Client: The target is the periplasmic mercury ion-binding protein from an unclassified Psychrobacter.

Target sequence: MEQKQSNLLMTVKLDVPTMNCVTCPITVTHSLKNVDGVKKAEVTYRTKSAVIIYDDTKTNAETLMKATTNAGYPSTLRR

Starting binder: MSDFDDLVREAIDFARSIEDDVEEAERNPEKAEEVVRKAKEKLSELVSKLARAAASSDDEDEIETAKNIIKNFRDYIEEVMERFARMG

Modelled complex:
Amino acid sequence: MEQKQSNLLMTVKLDVPTMNCVTCPITVTHSLKNVDGVKKAEVTYRTKSAVIIYDDTKTNAETLMKATTNAGYPSTLRR
Amino acid sequence: MSDFDDLVREAIDFARSIEDDVEEAERNPEKAEEVVRKAKEKLSELVSKLARAAASSDDEDEIETAKNIIKNFRDYIEEVMERFARMG
């Protein structure tokens, strides 16, 4: 049975200062997109950062930071 | 295996090759112009392939991935050019 439900989509910015290689954004993106609830992940080499849109009923910023950390790219929450 | 996945692997192989060349050029500045020229040529080829794949894809994730790879590789090459310009 299909239900209409309001999804709360949140946006978070993470700093990923160890993204010092050109392939690093590909790995970071995969680590984030593997997290259930992530809708979009834009990872930017120039600024060493990621912008994630996610469903906050399924995941949160701490889980996203753990995901990139487990992939070898520690991250911190940026305002 | 899709043609898009092959392009992503080609991008990864290119990136690893260029990073090795850049690291060596930091120790041997005379190689810097050659490394930049090689990287720009290969990037141009890869960009054309990725842009065509994105234009013909109906998969939003493929389109997003292609655009992100293109953007990040261009930014990397520009950073390398700026770095080497300071070397002399």
């Amino acid at each position: 049975m299909e239900q209409k439900q309001s999804n709360l989509l949140m946006t978070v910015k993470l700093d990923v200062p160890t993204m010092n290689c050109v392939t690093c954004p590909i790995t970071v993106t995969h680590s984030l997109k593997n997290v259930d609830g992530v809708k979009k992940a834009e990872v930017t080499y120039r600024t060493k950062s990621a912008v994630i849109i996610y469903d906050d009923t399924k995941t949160n910023a701490e889980t996203l930071m753990k995901a990139t950390t487990n992939a070898g790219y520690p991250s911190t929450l940026r305002r | 295996m899709s043609d898009f996945d092959d392009l992503v692997r080609e991008a990864i192989d290119f990136a690893r090759s260029i990073e090795d060349d850049v690291e060596e050029a930091e120790r041997n500045p005379e190689k810097a112009e050659e490394v930049v020229r090689k990287a720009k040529e290969k990037l141009s080829e890869l960009v054309s392939k990725l842009a065509r794949a994105a234009a013909s894809s109906d998969d939003e994730d493929e389109i997003e991935t292609a655009k992100n790879i293109i953007k990040n590789f261009r930014d990397y090459i520009e950073e390398v050019m700026e770095r080497f310009a300071r070397m002399g």

Consultant: All the structures and effects we discuss are computed predictions rather than measurements.

Client: In the binder's third helix, E64 forms salt bridges with target K33 and K40, and D75 with target R46. E64->K + D75->S: good idea or bad idea for binding?

Consultant: Bad idea; predicted binding drops sharply, and the binder has no reliable placement. K64 would face the target's lysines with a like charge, and S75 cannot form a salt bridge, though their effects can't be separated here.

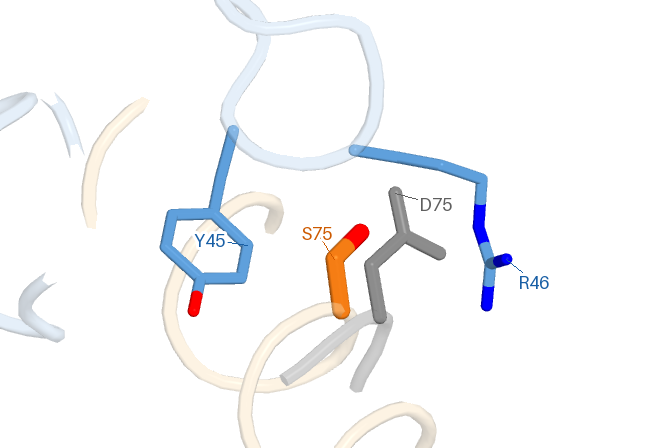
D75->S near target Y45 and R46, with the old side chain gray, the new one orange and target residues blue. Only one of the repeated predictions is pictured each time, with dashes for its possible hydrogen bonds; some don't hold up in repeat predictions, and the text doesn't count them.

Client: Binder F73 rests against target V22, and D75 pairs with R46. If we swap in F73->Y + D75->A, does the binder hold on any differently?

Consultant: Not really; the predicted hold is about the same. Y73 keeps V22 and reaches target I26, while A75 only grazes Y45 and R46. Binder N68 also loses its hydrogen bond to the target's V43 backbone. The D75 salt bridge seems dispensable, unless the added packing compensates.

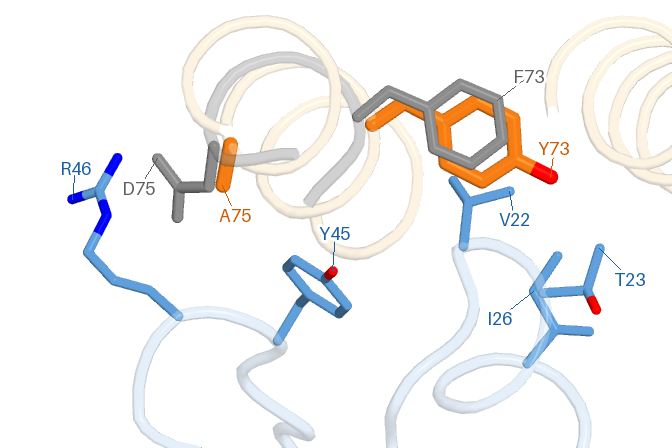
F73->Y + D75->A near target V22, I26, Y45 and R46.

Client: Binder F4 has no lasting target contact, while Y76 lies against target V22 and Y45. Would F4->Y + Y76->F be preferred over the reference, our best design so far?

Consultant: No; neither is predicted to bind better. Y4 stays out of contact and F76 keeps the same partners, suggesting that the ring does the packing and the hydroxyl adds little.

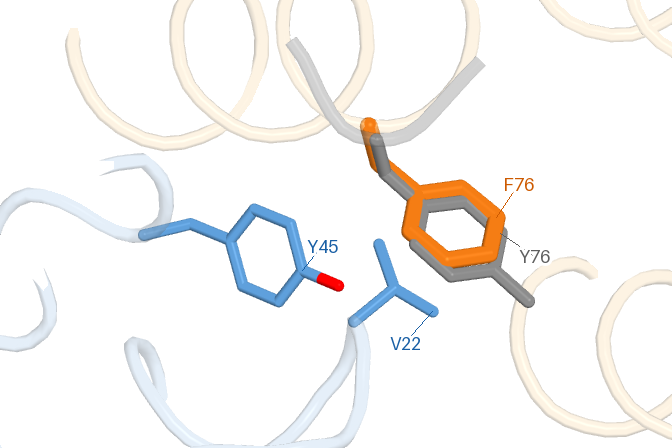
Y76->F beside target V22 and Y45.

Client: Binder E19, in the first helix, hydrogen-bonds to target V22's backbone. F73 and Y76 pack around V22, and E79 hydrogen-bonds to target Y45. Is E19->R + F73->L + Y76->L + E79->R a good idea?

Consultant: Bad idea; predicted binding falls steeply, with no trustworthy pose. The mutant trades hydrogen-bond acceptors for positive charges and broad rings for smaller leucines. Any of those changes could contribute.

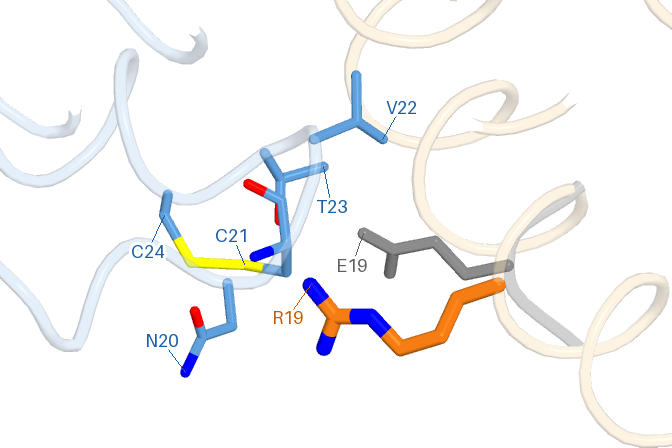
E19->R near target C21, V22 and T23, with the mutant laid onto the reference pose.

Client: Again, binder E19 bonds to target V22's backbone and D75 pairs with R46. Does E19->M + D75->W change the hold?

Consultant: Yes, it is predicted to lose hold, and its placement becomes uncertain. Methionine is a poor substitute for a carboxylate at a backbone NH. Since alanine was tolerated at 75, I suspect that loss or tryptophan's bulk more than the missing salt bridge.

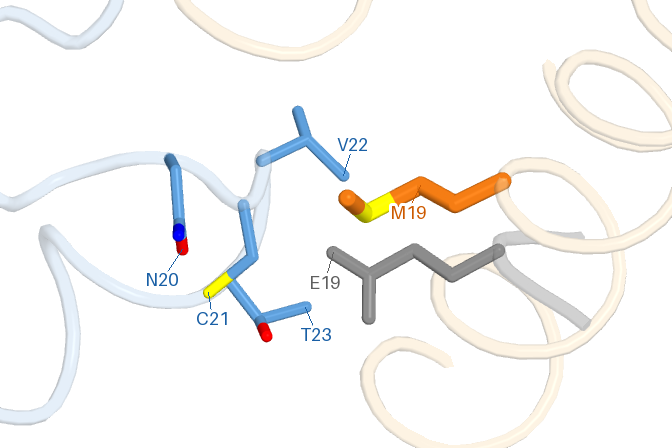
E19->M near target N20, C21, V22 and T23.

Client: Binder R16 just brushes target T23. N72 sits against target P25 and Y45 and hydrogen-bonds to the backbone of V43 and Y45. Would R16->Q + N72->I be preferred?

Consultant: No, the reference is predicted to bind better, and the mutant finds no dependable pose. N72->I is the likelier cause: an amide can both donate and accept hydrogen bonds, whereas isoleucine would leave those backbone groups unpartnered.

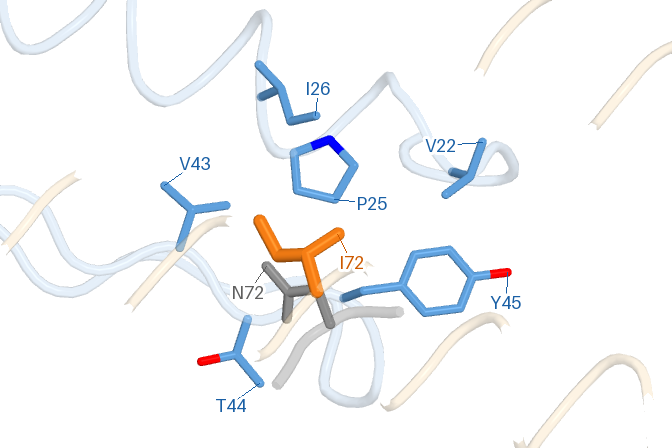
N72->I near target P25, V43, T44 and Y45.

Client: Binder E19 meets target V22, E64 meets K33 and K40, and both D75 and E78 pair with R46. E19->K + E64->K + D75->E + E78->H: good or bad?

Consultant: Bad; computed binding drops sharply and no convincing complex emerges. E75 keeps its charge, but the other mutations remove acids, and K64 again faces lysines. The shift toward positive charge plausibly clashes with this basic surface.

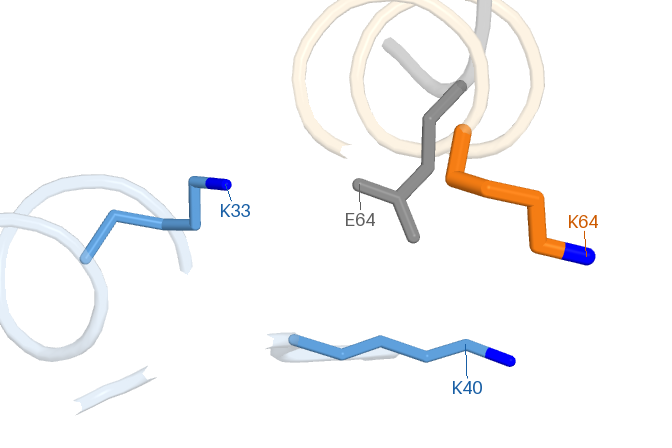
E64->K near target K33 and K40.

Client: Binder E64 pairs with target K33 and K40, and E78 with R46. If we swap in E64->Q + E78->L, is the hold any different?

Consultant: Not really; the prediction is much as before. Q64 only skims K40, L78 has no lasting contact, and even binder D75's salt bridge to R46 goes. These charge pairs look optional, perhaps because water competes for them. Neutralizing position 64 may be much milder than reversing its charge.

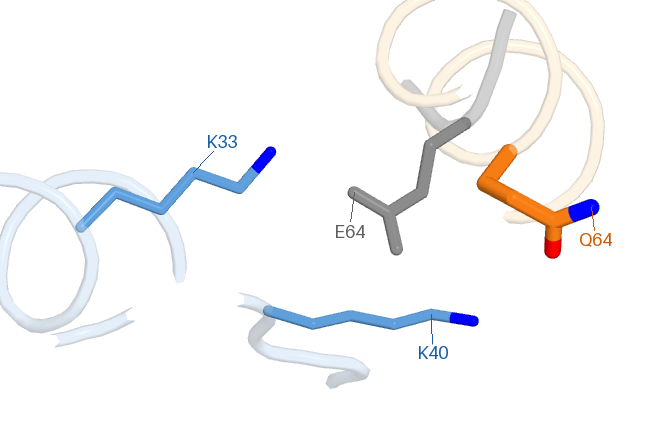
E64->Q near target K33 and K40.

Client: Binder D75 and E78 pair with target R46, Y76 lies on V22 and Y45, and E79 bonds to Y45. Would D75->N + Y76->H + E78->K + E79->Y be preferred?

Consultant: No, the reference is predicted to bind far better; the mutant's position is unresolved. This stretch loses its acids, gains a lysine near R46 and puts a smaller, polar ring on V22. Each is a plausible liability.

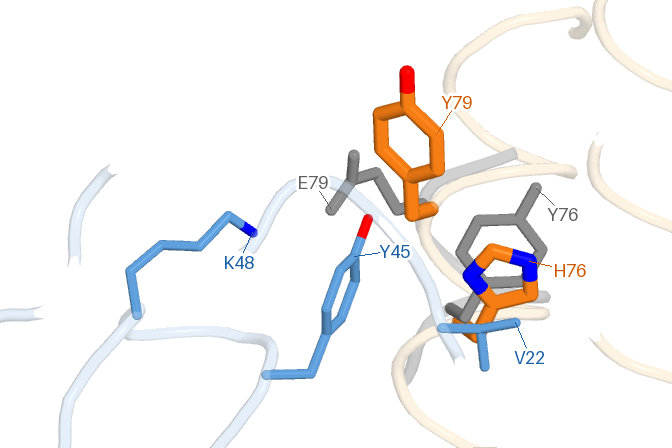
Y76->H + E79->Y near target V22, Y45 and K48, with the mutant laid onto the reference pose.

Client: Binder M1 has no steady target contact. E19 bonds to target V22's backbone, K71 pairs with E42 and bonds to T44, and Y76 lies on V22 and Y45. Is M1->S + E19->D + K71->R + Y76->F a good idea?

Consultant: Good idea; predicted affinity rises, and this becomes the reference. D19 keeps the backbone bond, and both it and F76 now touch target C21. R71 keeps E42 and bonds to the V43 backbone instead of T44, while S1 stays clear. Y76->F changed little earlier, so the shorter acid or arginine's broader reach may be helping, but neither is isolated.

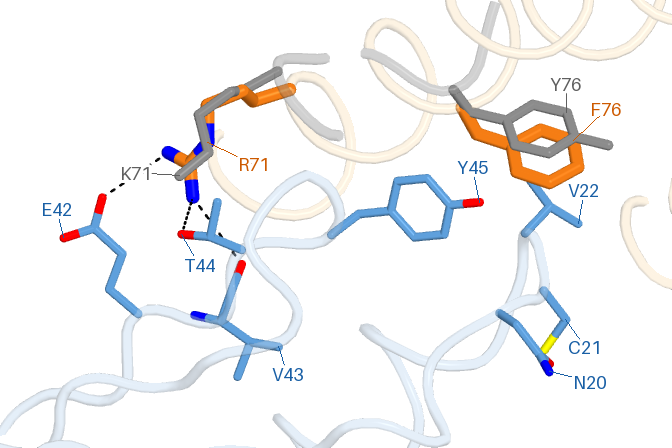
Y76->F + K71->R near target C21, V22, E42, V43 and Y45.

Client: Binder D19 now nestles against target C21 and V22 with its backbone bond, and D61 pairs with K33. Does D19->Y + D61->F alter the hold?

Consultant: Yes, it loses much of its predicted hold and has no credible pose. Both acids become bulky rings. Every mutant lacking an acid at 19 has fared worse, which points to that position, though always with other mutations present.

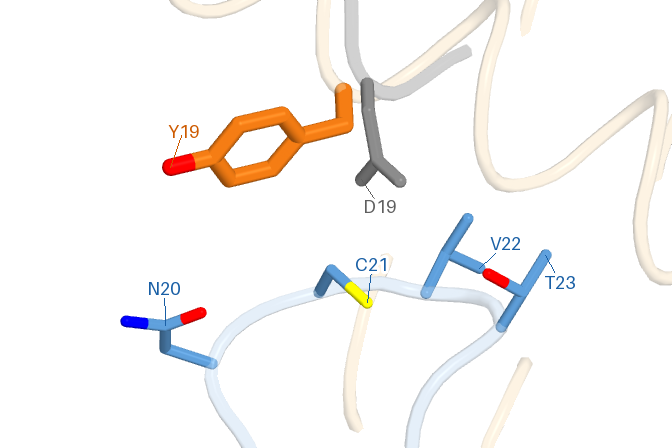
D19->Y near target C21, V22 and T23, with the mutant laid onto the reference pose.

Client: Binder A15 grazes target V22 and T23. N68 and N72 bond to the target backbone at V43, and N72 and E79 engage Y45. Would A15->N + N68->F + N72->Y + E79->Y be preferred?

Consultant: No, the reference is far ahead in predicted binding, and the mutant can't be placed with confidence. Large rings probably crowd the target's strand where small amides bonded to it, and the other mutations may add to the damage.

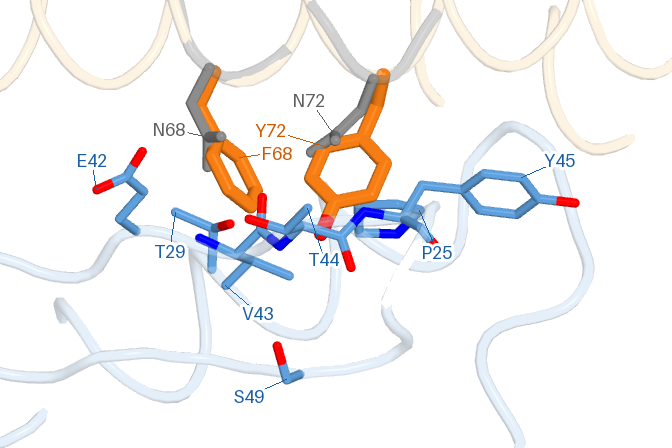
N72->Y + N68->F near target P25, T29, V43 and Y45, with the mutant laid onto the reference pose.

Client: Binder E64 now only brushes target K40, and N68 bonds to the V43 backbone. E64->D + N68->V: good idea or bad?

Consultant: Bad idea; predicted binding drops sharply. D64 pairs with K33 and rests on K40, but V68 merely grazes target T29, A41 and V43, and binder D19 loses its packing on V22. N68's bond has lapsed before without a net cost, so the trouble may be valine itself: nonpolar, branched and a poor helix former.

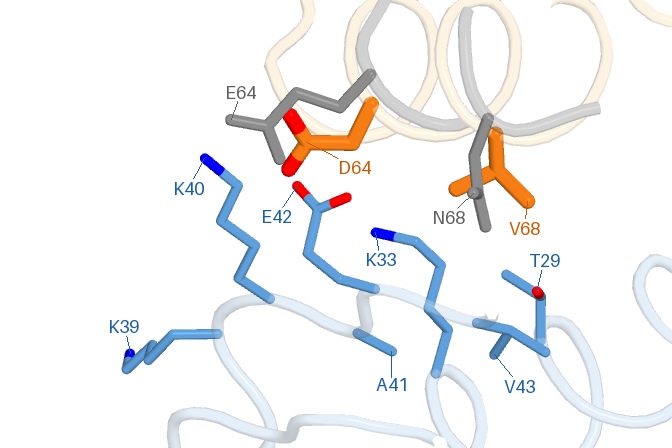
N68->V + E64->D near target T29, K33, K40 and V43.

Client: Binder V8 lightly touches target I26, and E79 both packs against and bonds to Y45. Does swapping in V8->D + E79->K make a difference?

Consultant: Yes, the modelled hold is far weaker. D8 gains a hydrogen bond to target H30, but K79 hardly reaches Y45, and binder E78 loses its bridge to R46. Lysine probably suits this basic corner poorly, and a charge beside hydrophobic I26 may also cost something.

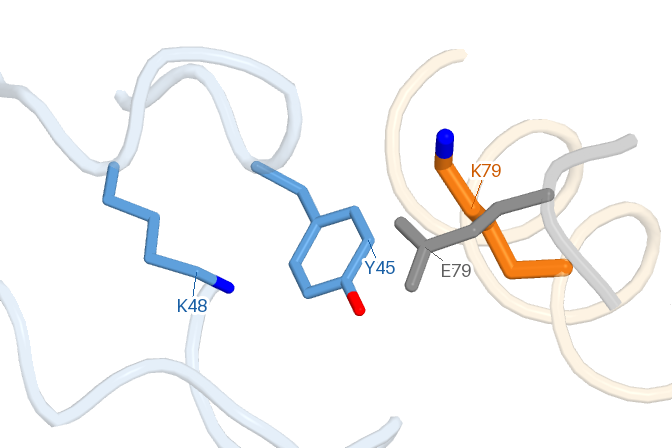
E79->K near target Y45 and K48.

Client: Binder F14, in the first helix, has no steady target contact, and E79 bonds to target Y45. Would F14->V + E79->D be preferred?

Consultant: Yes, it is predicted to bind far better and becomes the reference. D79 keeps the bond and packing with Y45, and V14 stays out of contact. Binder D19 adds a bond to target T23's backbone, binder R83 bonds to Y45, and binder L43 meets V22, although some packing on T23 and I26 goes. The shorter acid or a repacked helix may seat the binder better.

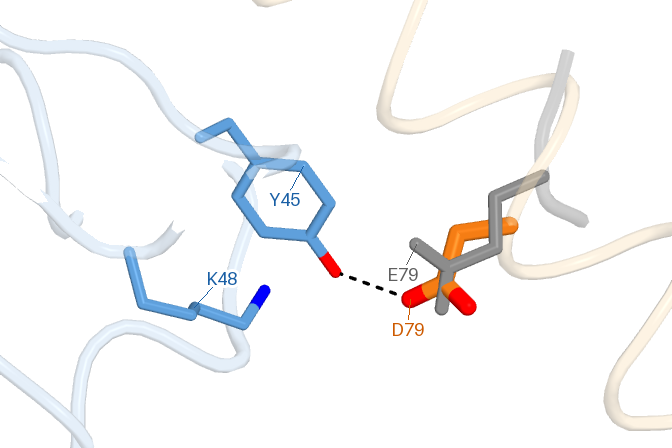
E79->D near target Y45 and K48.

Client: Binder I12 leans on target I26, and A15 now lies against V22 and T23. Is I12->V + A15->G good or bad for binding?

Consultant: Good; predicted affinity rises, so we carry both forward. V12 keeps I26, while G15 only skims V22 and T23. Smaller side chains might let the first helix settle more comfortably, but the contacts don't show why it improves.

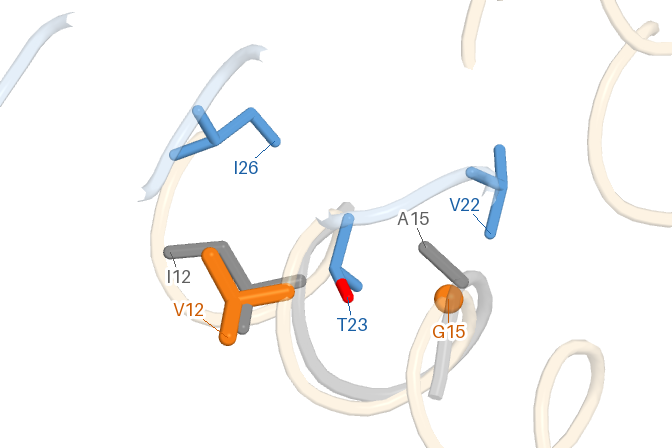
I12->V + A15->G near target V22, T23 and I26.

Client: Binder V36 and L50, in the second helix, have no lasting target contacts. Does V36->L + L50->A change the hold?

Consultant: Yes, it is predicted to hold on better and becomes the reference. Neither new residue engages the target. Binder T65 gains a bond to target K33 and N68 shows its V43 backbone bond, while binder L43 and E64 lose packing. The effect is presumably indirect, through how the helices fit together.

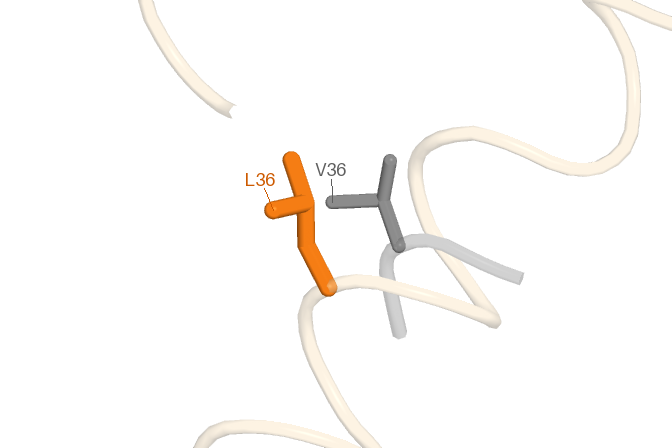
V36->L, with no target residue close enough to draw.

Client: Binder V12 rests on target I26, and T65 bonds to K33. Would V12->F + T65->D be preferred?

Consultant: No; predicted binding is about equal, so the reference stays. F12 reaches T23 as well as I26. D65 forms a salt bridge with K33, but binder D61 loses its own, so the lysine seems simply to change partners.

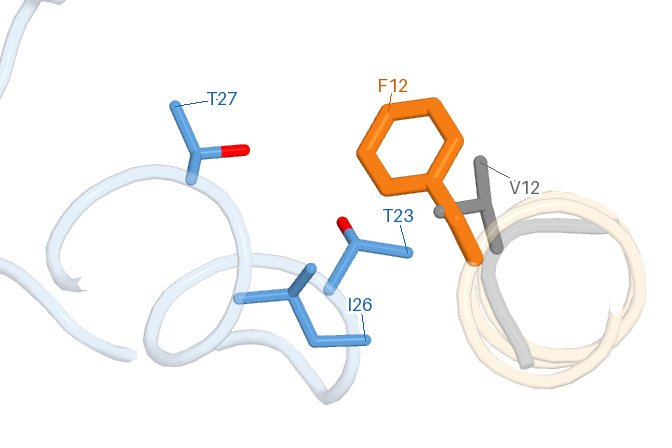
V12->F near target T23, I26 and T27.

Client: Which design comes out best overall?

Consultant: The one carrying M1->S + I12->V + F14->V + A15->G + E19->D + V36->L + L50->A + K71->R + Y76->F + E79->D. It is predicted to bind far better than the start, with a confidently modelled interface.

Final binder: SSDFDDLVREAVDVGRSIDDDVEEAERNPEKAEEVLRKAKEKLSELVSKAARAAASSDDEDEIETAKNIIRNFRDFIEDVMERFARMG

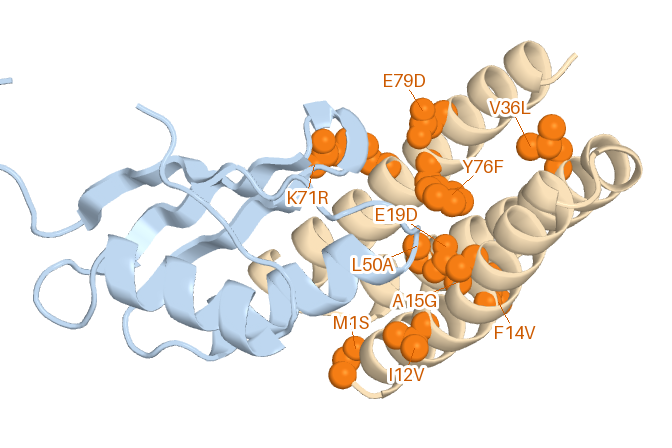
The whole final complex, with the target pale blue, the binder pale orange and side chains that differ from the start as orange spheres.

Client: So what does this target want from a binder?

Consultant: The predictions favor short polar side chains around a hydrophobic patch, though mutations always came in groups, so individual roles are inferred. On the binder, that means aspartate at 19 for target V22 and T23, asparagines at 68 and 72 for the target backbone at V43 and Y45, and aspartate at 79 for Y45's side chain. Aromatic rings at binder 73 and 76 cover target V22, a hydrophobic residue at 12 meets I26, and a basic one at 71 pairs with E42. Position 15 does well small, and residues away from the interface can matter too.

Acids facing target K33, K40 and R46 fit, but several can be neutralized with little predicted cost. The predictions argue against positive charges at binder 19, 64, 78 and 79, and against replacing the short polar residues at 19, 68 and 72 with bulky or nonpolar ones.